A tyrosine lay at the heart of this site on a putative transcriptional regulator from Acidilobales, projecting from a helix among threonine, valine and leucine side chains. The binder facing it was a 77-residue helical minibinder.

Target sequence: MSREGKISKAMARLIKNVTVHTLWIYVLAILARGSTYPYQVKKKIKDTFHFNPPTVTLYTVMYRLEKEGLIRKTENGSYEITEDGKIALKNASDTLKQLSETLDHI

Starting binder: MKLSKKERMRIAAEELLRYIERYGGDNPDDPLINDAKFAIEAYRDFINMEGEADEETVEELIEILESLLEKLKKRYN

Folding the sequences together gives this model.
């Protein structure tokens, strides 16, 4: 989402709200593609979704996701998505798609 | 004497840095060393926020740093 020229203050707030403030969605998306070490998750989010979350935010979001059972740590120290995490990711994706489609058809 | 949360975090981060300095050069591909380096980035990011982090984030960062330190002690001691 870090692509483009001049944007309004309202749009800047929206971007932050659907990227950094909903970081858990993008963590789940990266881990759905395969087990990943925390330091690689930050890079993959930047490369895939084009925003760069603060490191403290990423680490604490991953910690919360683990406590909630949406991801788990492997024996090697990487993280993997759980079945509950896959369900949450799908629900988040469906929710965002539905909102976007509704906005298009007003 | 009870240590403040900031003091616990600083102590854990400093010890973590000592392990990275001592063992990181000889173990550049050790995932645990790389996790420790990333946790230190998180710590540095936190102290630059000047207290913007809420209490839950502080608690979580302390737990992360102390857990990684214990794992490094186990692996390299």
């Amino acid at each position: 989402m870090s692509r483009e020229g001049k944007i309004s203050k309202a749009m800047a707030r929206l971007i932050k709200n659907v990227t950094v403030h909903t970081l858990w969605i993008y963590v789940l998306a990266i881990l759905a593609r395969g087990s990943t070490y925390p330091y690689q998750v930050k890079k993959k989010i930047k490369d895939t979704f084009h925003f760069n979350p603060p490191t403290v935010t990423l680490y604490t979001v991953m910690y919360r996701l683990e406590k909630e059972g949406l991801i788990r740590k492997t024996e090697n120290g990487s993280y993997e998505i759980t079945e509950d995490g896959k369900i949450a990711l799908k629900n988040a994706s469906d929710t965002l798609k539905q909102l976007s489609e509704t906005l298009d058809h007003i | 004497m009870k240590l403040s949360k900031k003091e616990r975090m600083r102590i854990a981060a400093e010890e973590l840095l000592r392990y990275i300095e001592r063992y990181g050069g000889d173990n550049p591909d050790d995932p645990l060393i790389n996790d420790a380096k990333f946790a230190i980035e998180a710590y540095r990011d936190f102290i630059n926020m000047e207290g913007e982090a809420d209490e839950e984030t502080v608690e979580e960062l302390i737990e992360i740093l102390e857990s990684l330190l214990e794992k490094l002690k186990k692996r390299y001691n």

Every structure and outcome here was computed by modelling and comparing interfaces, and none was measured.

That tyrosine, the target's Tyr59, met Asp35, Phe38, Ala39 and Ala42 from binder helix 2 and Ile64 from helix 3. Nearby, binder Glu56 and Glu60 formed salt bridges with target Arg64. Each variant was built on, and compared with, the best design so far, called the template.

## Variant 1: D35F, E41S, A42S

Bottom line on D35F, E41S and A42S: poorer predicted binding. In helix 2, Asp35 had made a backbone hydrogen bond to target Tyr59, Glu41 had rested on target Thr55, and Ala42 had nestled against target Thr55, Val56 and Tyr59. The variant could not be placed reliably, and no single swap could be blamed.

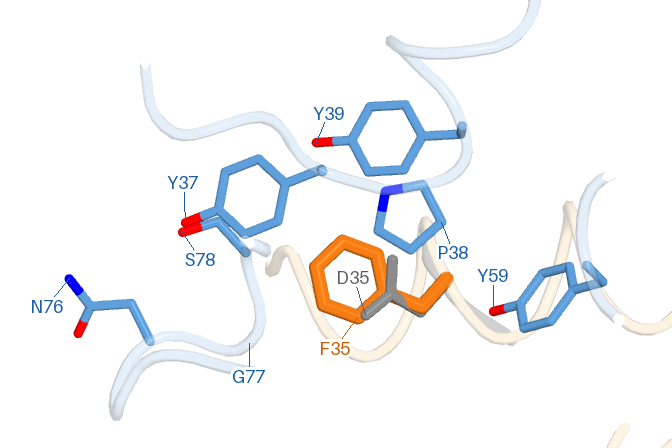
D35F laid onto the earlier pose, with the old side chain gray, the new one orange, and target residues including Pro38, Tyr39 and Tyr59 blue. In every panel, a dashed line is a polar contact in that particular model; only those that persist from model to model count as bonds in the text.

## Variant 2: F46K

As a result of F46K, predicted affinity was lost. Phe46 in helix 2 had only grazed target Val56, and the new pose was uncertain, so contacts explained little. Perhaps the ring supported the binder's own fold.

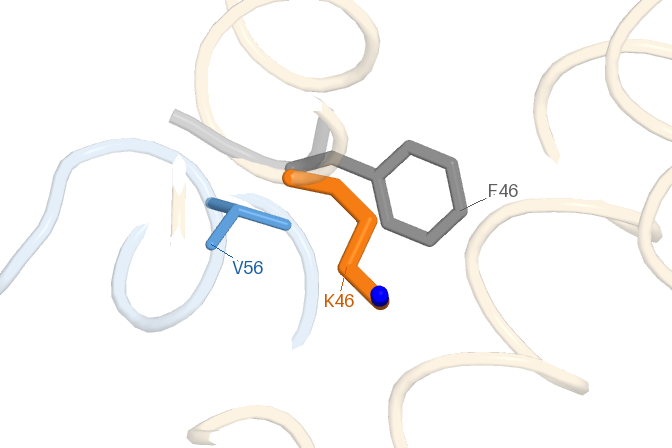
F46K beside target Val56.

## Variant 3: A39G, E41D

Once A39G and E41D were introduced, the design became a tighter predicted binder. Losing its methyl group left helix 2 position 39 scarcely touching target Tyr59, while the shorter Asp41 still leaned on target Thr55. Binder Glu63 also lost its salt bridge to target Lys67. None of this readily explained the gain, but both swaps entered the template.

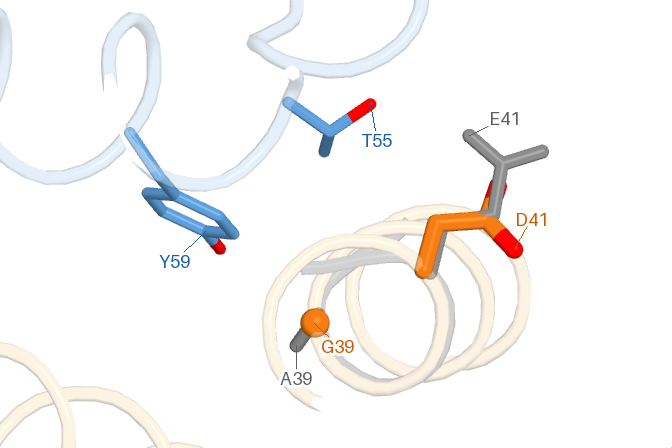
E41D and A39G with target Thr55 and Tyr59.

## Variant 4: E63D, I64L

Relative to the template, E63D with I64L seemed to disfavor the modelled complex. In helix 3, Glu63 had hydrogen-bonded to target Tyr63, and Ile64 had fitted against target Tyr59, Thr60 and Tyr63. No dependable pose emerged. Both swaps preserved chemical character, suggesting that reach or branching mattered.

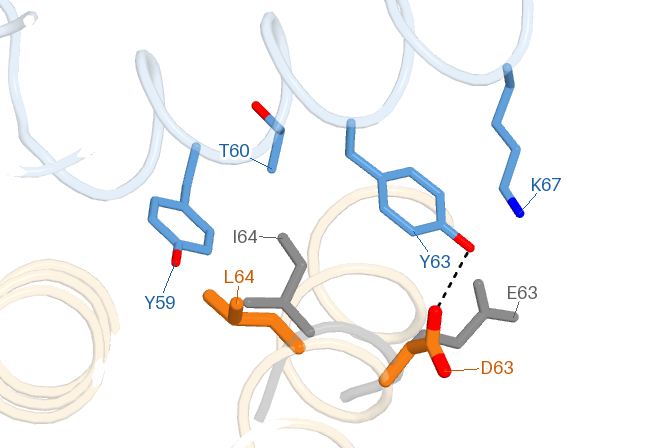
I64L and E63D with target Tyr59, Thr60, Tyr63 and Lys67.

## Variant 5: N34F, D35K

Binding-wise, the N34F and D35K variant was predicted to be severely impaired. In the template, these helix 2 neighbors lay against target Tyr39 and Pro38, respectively. The variant's placement was unclear, and either the added bulk or the reversed charge could have been responsible.

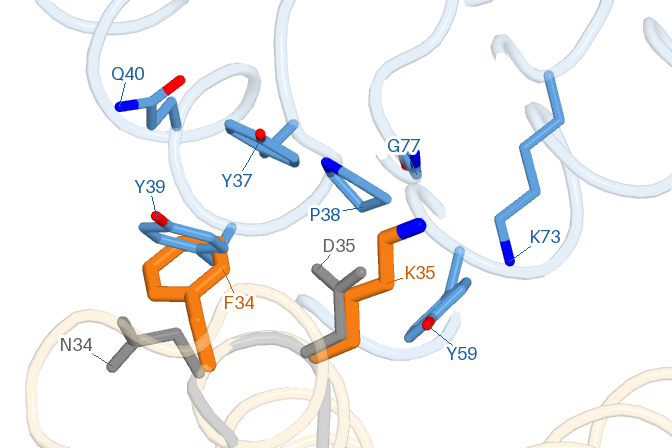
D35K and N34F laid onto the earlier pose, near target Pro38, Tyr39, Tyr59 and Lys73.

## Variant 6: P31F, N34I, D45A

Bottom line on P31F, N34I and D45A: computed binding was poorer. Along helix 2, Pro31 had touched target Tyr37, Asn34 had touched target Tyr39, and Asp45 had hydrogen-bonded to the target backbone at Thr55 and Val56. An alanine side chain could not supply those bonds, though with simultaneous swaps and no trustworthy pose, the cause stayed open.

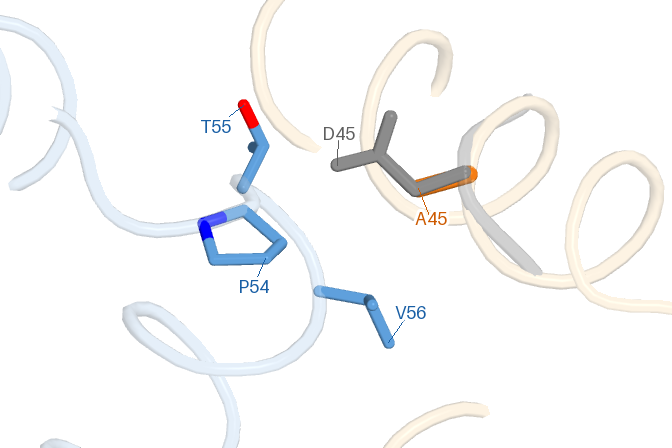
D45A laid onto the earlier pose, beside target Pro54, Thr55 and Val56.

## Variant 7: N34P

As a result of N34P, modelled affinity fell. Asn34 had rested against target Tyr39, whereas proline kept no consistent contact with the target. Lacking a backbone amide hydrogen, it may also have disturbed helix 2.

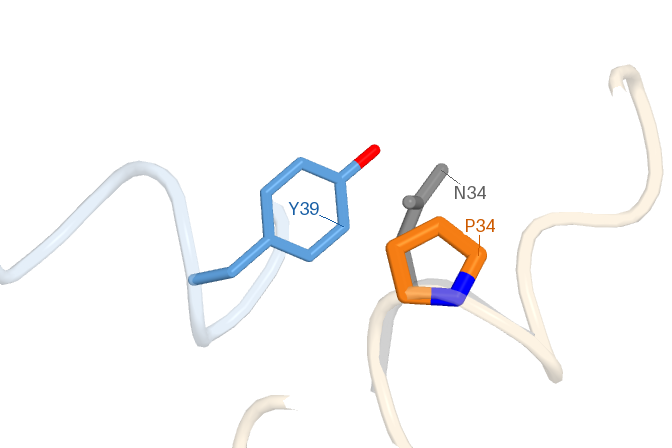
N34P with target Tyr39.

## Variant 8: N34T

Once N34T was introduced, the design became a much weaker predicted binder. Asn34's contact with target Tyr39 gave way to an unresolved pose. Threonine was polar too, so polarity alone seemed insufficient. Its branching close to the backbone may have suited this helical position poorly.

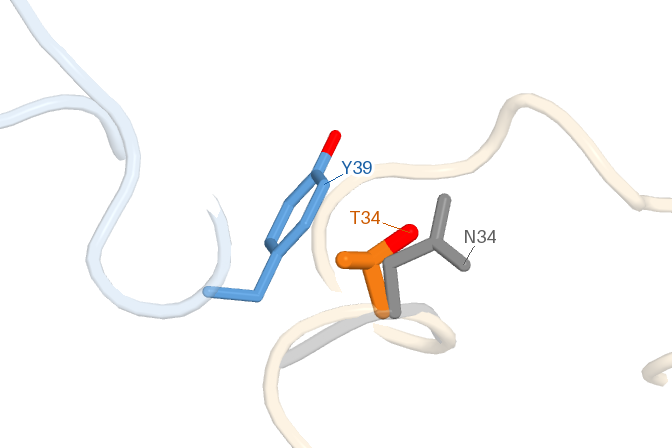
N34T laid onto the earlier pose, next to target Tyr39.

## Variant 9: D45L, D54N, E60D

Relative to the template, D45L, D54N and E60D were predicted to strongly disfavor complex formation. Binder Asp45 had bonded to the target backbone, loop residue Asp54 had brushed target Arg64, and Glu60 had paired with that arginine. No convincing arrangement was found. Putting leucine where backbone amides needed an acceptor was a plausible cost, but that swap was not isolated.

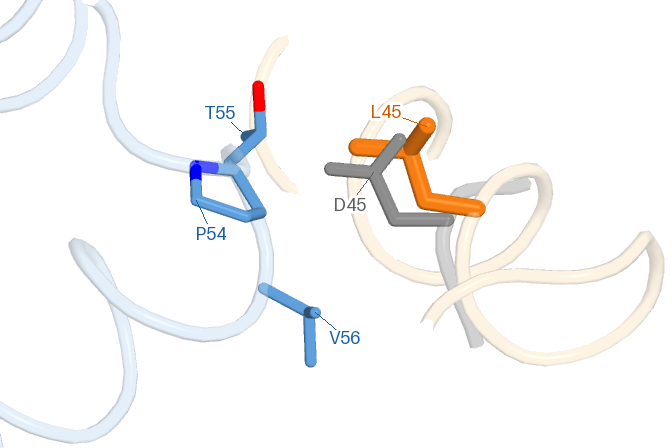
D45L laid onto the earlier pose, facing target Pro54, Thr55 and Val56.

## Variant 10: F38S, D54E, T57I

Binding-wise, the F38S, D54E and T57I variant was heavily impaired in the prediction. Binder Phe38 had sat among target Pro38, Tyr39, Lys42, Thr55, Leu58 and Tyr59. Thr57 in helix 3 had hydrogen-bonded to target Arg64, which binder Asp54 only skimmed. The new pose was unreliable, but emptying the ring's pocket was the likeliest explanation.

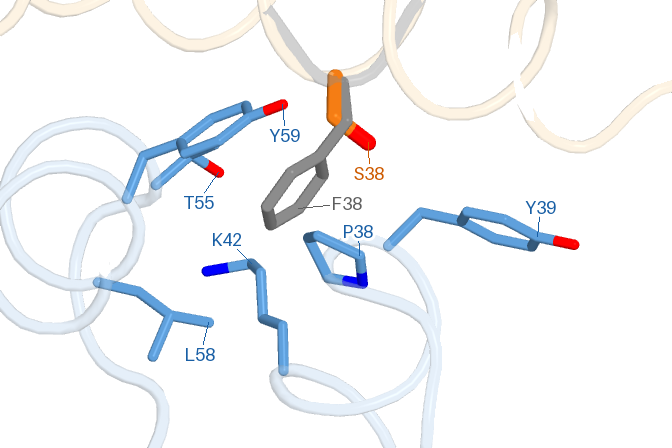
F38S laid onto the earlier pose, among target Pro38, Tyr39, Lys42, Thr55, Leu58 and Tyr59.

## Variant 11: E60S

Bottom line on E60S: predicted binding was essentially unaffected. Serine in helix 3 gave up the salt bridge to target Arg64, but hydrogen-bonded to target Thr60 and still touched target Tyr63. Binder Ile64 lost its contact with that threonine. The bridge appeared dispensable or compensated for, and the template kept Glu60.

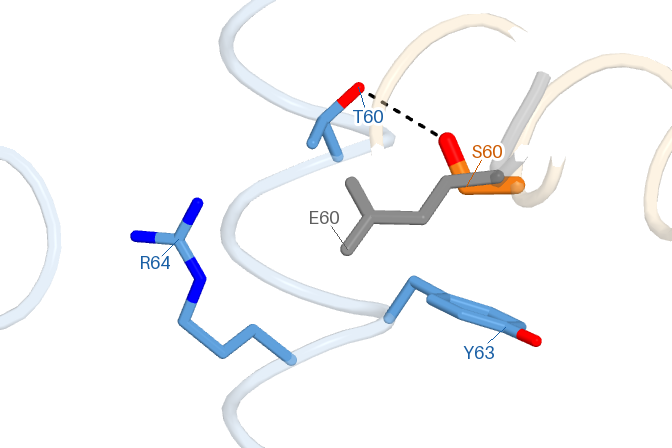
E60S with target Thr60, Tyr63 and Arg64.

## Variant 12: N34Y

As a result of N34Y, expected affinity dropped. Asn34 had lain against target Tyr39, but with tyrosine the binder found no well-defined position. The ring may have been too bulky for that spot.

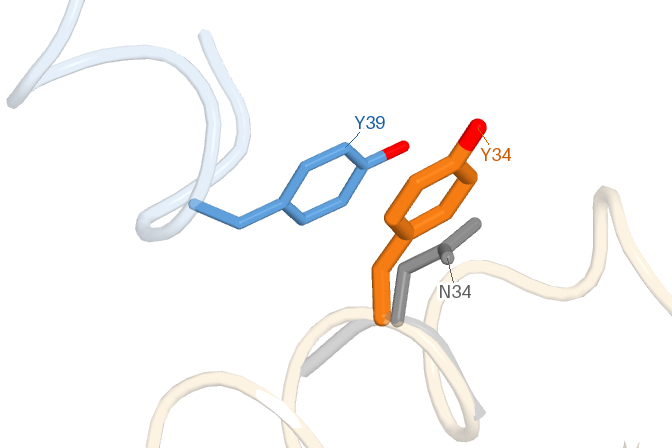
N34Y laid onto the earlier pose, beside target Tyr39.

## Variant 13: G25K, N34P, D41E

Once G25K, N34P and D41E were introduced, the design became a weaker binder in the model. Position 25 in helix 1 had no lasting target contact before or after, and Glu41 gained a hydrogen bond to target Thr55. Pro34 again lost target Tyr39, making it the main suspect given its result alone.

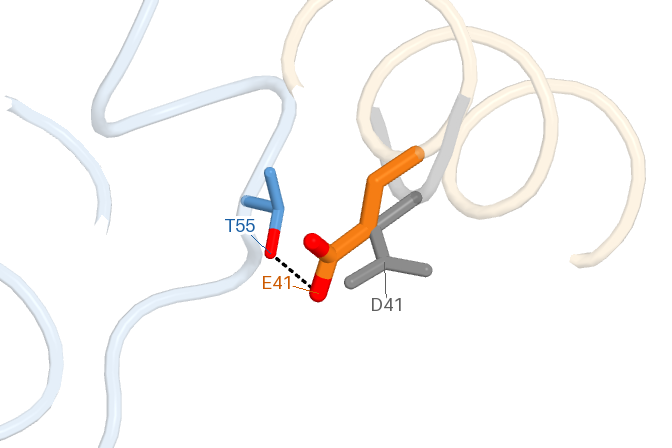
D41E beside target Thr55.

## Variant 14: D41N

Relative to the template, D41N seemed to sharply disfavor the computed complex. Binder Asp41 had sat against target Thr55, while the asparagine version could not be positioned with confidence. Because size hardly changed, the negative charge or the carboxylate's hydrogen-bonding pattern probably mattered.

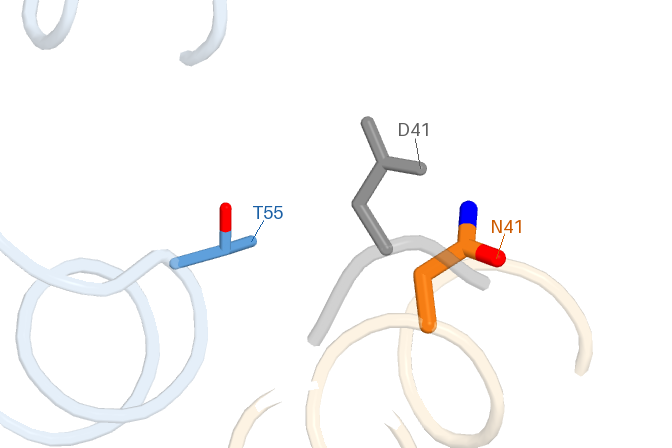
D41N beside target Thr55.

## Variant 15: D35E

Binding-wise, the D35E variant was predicted to be greatly improved. Binder Asp35 had leaned only on target Pro38. Glutamate kept that contact, reached target Tyr39 and Tyr59, hydrogen-bonded to the latter and formed a salt bridge with target Lys73. An extra methylene apparently brought the acid within range of these partners, and the swap joined the template.

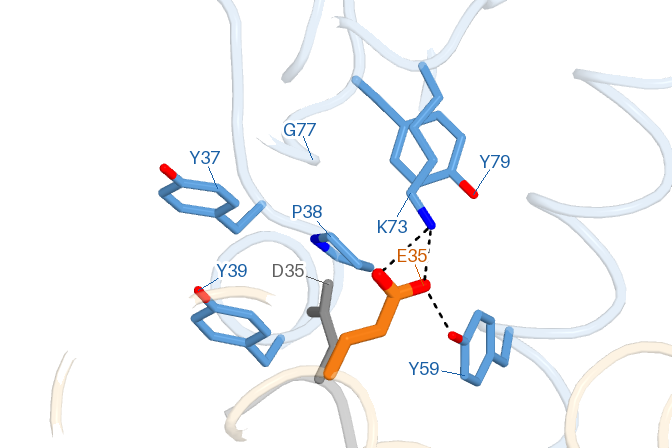
D35E among target residues including Pro38, Tyr39, Tyr59 and Lys73.

## Variant 16: D41E, A42G, E60I

Bottom line on D41E, A42G and E60I: improved predicted binding. Binder Glu41 added a hydrogen bond to target Thr55, while Gly42 only brushed the surface that alanine had pressed against. Binder Ile60 dropped the salt bridge to target Arg64 but lay against target Thr60 and Tyr63, whose methyl group and ring plausibly suited a nonpolar neighbor.

Elsewhere, binder Glu35 traded target Tyr59 and Lys73 for contact with target Tyr37 and a hydrogen bond to the backbone of target Tyr39. Binder Phe38 picked up target Leu58. No swap could claim the gain alone, and all three were kept.

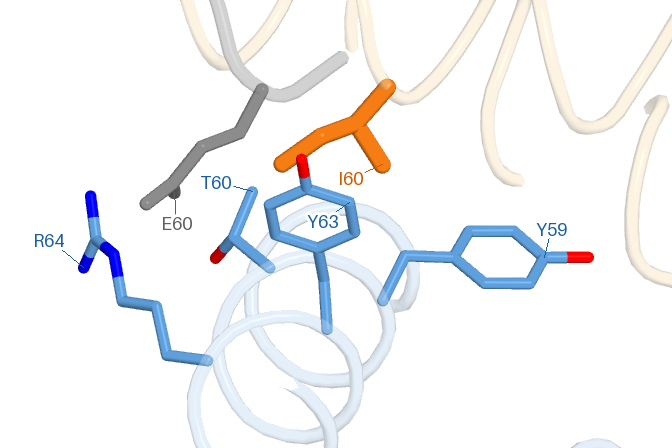
E60I with target Tyr59, Thr60, Tyr63 and Arg64.

## The final design

Variant 16 was the overall best, predicted to bind far better than the start. It carried D35E, A39G, A42G and E60I, with position 41 back at its original glutamate.

Final binder: MKLSKKERMRIAAEELLRYIERYGGDNPDDPLINEAKFGIEGYRDFINMEGEADEETVEILIEILESLLEKLKKRYN

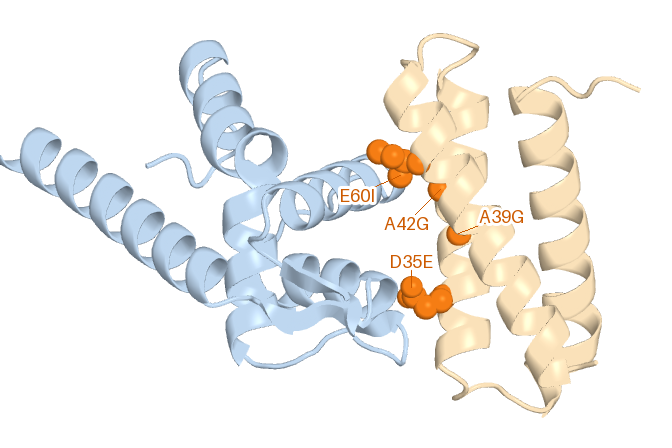
The whole final complex, with the target pale blue, the binder pale orange and side chains that differ from the start as orange spheres.

On binder helix 2, the predictions favored an aromatic Phe38 in the pocket beside target Tyr59, flanked by acids: Glu35 reaching target Tyr39, glutamate or aspartate at 41 against target Thr55, and Asp45 bonding to the target backbone. Glu35 had the clearest support, while the case for Phe38 and Asp45 rested on contacts and combined swaps. Glycine was accommodated at binder positions 39 and 42, though neither was tested alone.

On helix 3, the favored design set Ile60 against target Thr60 and Tyr63, Ile64 against target Tyr59, and Glu56 opposite target Arg64. Binder position 60 did not need a charge.

The binder changes that the predictions most clearly discouraged were replacing Asn34, turning the acid at 41 into asparagine, and putting lysine in place of Phe46.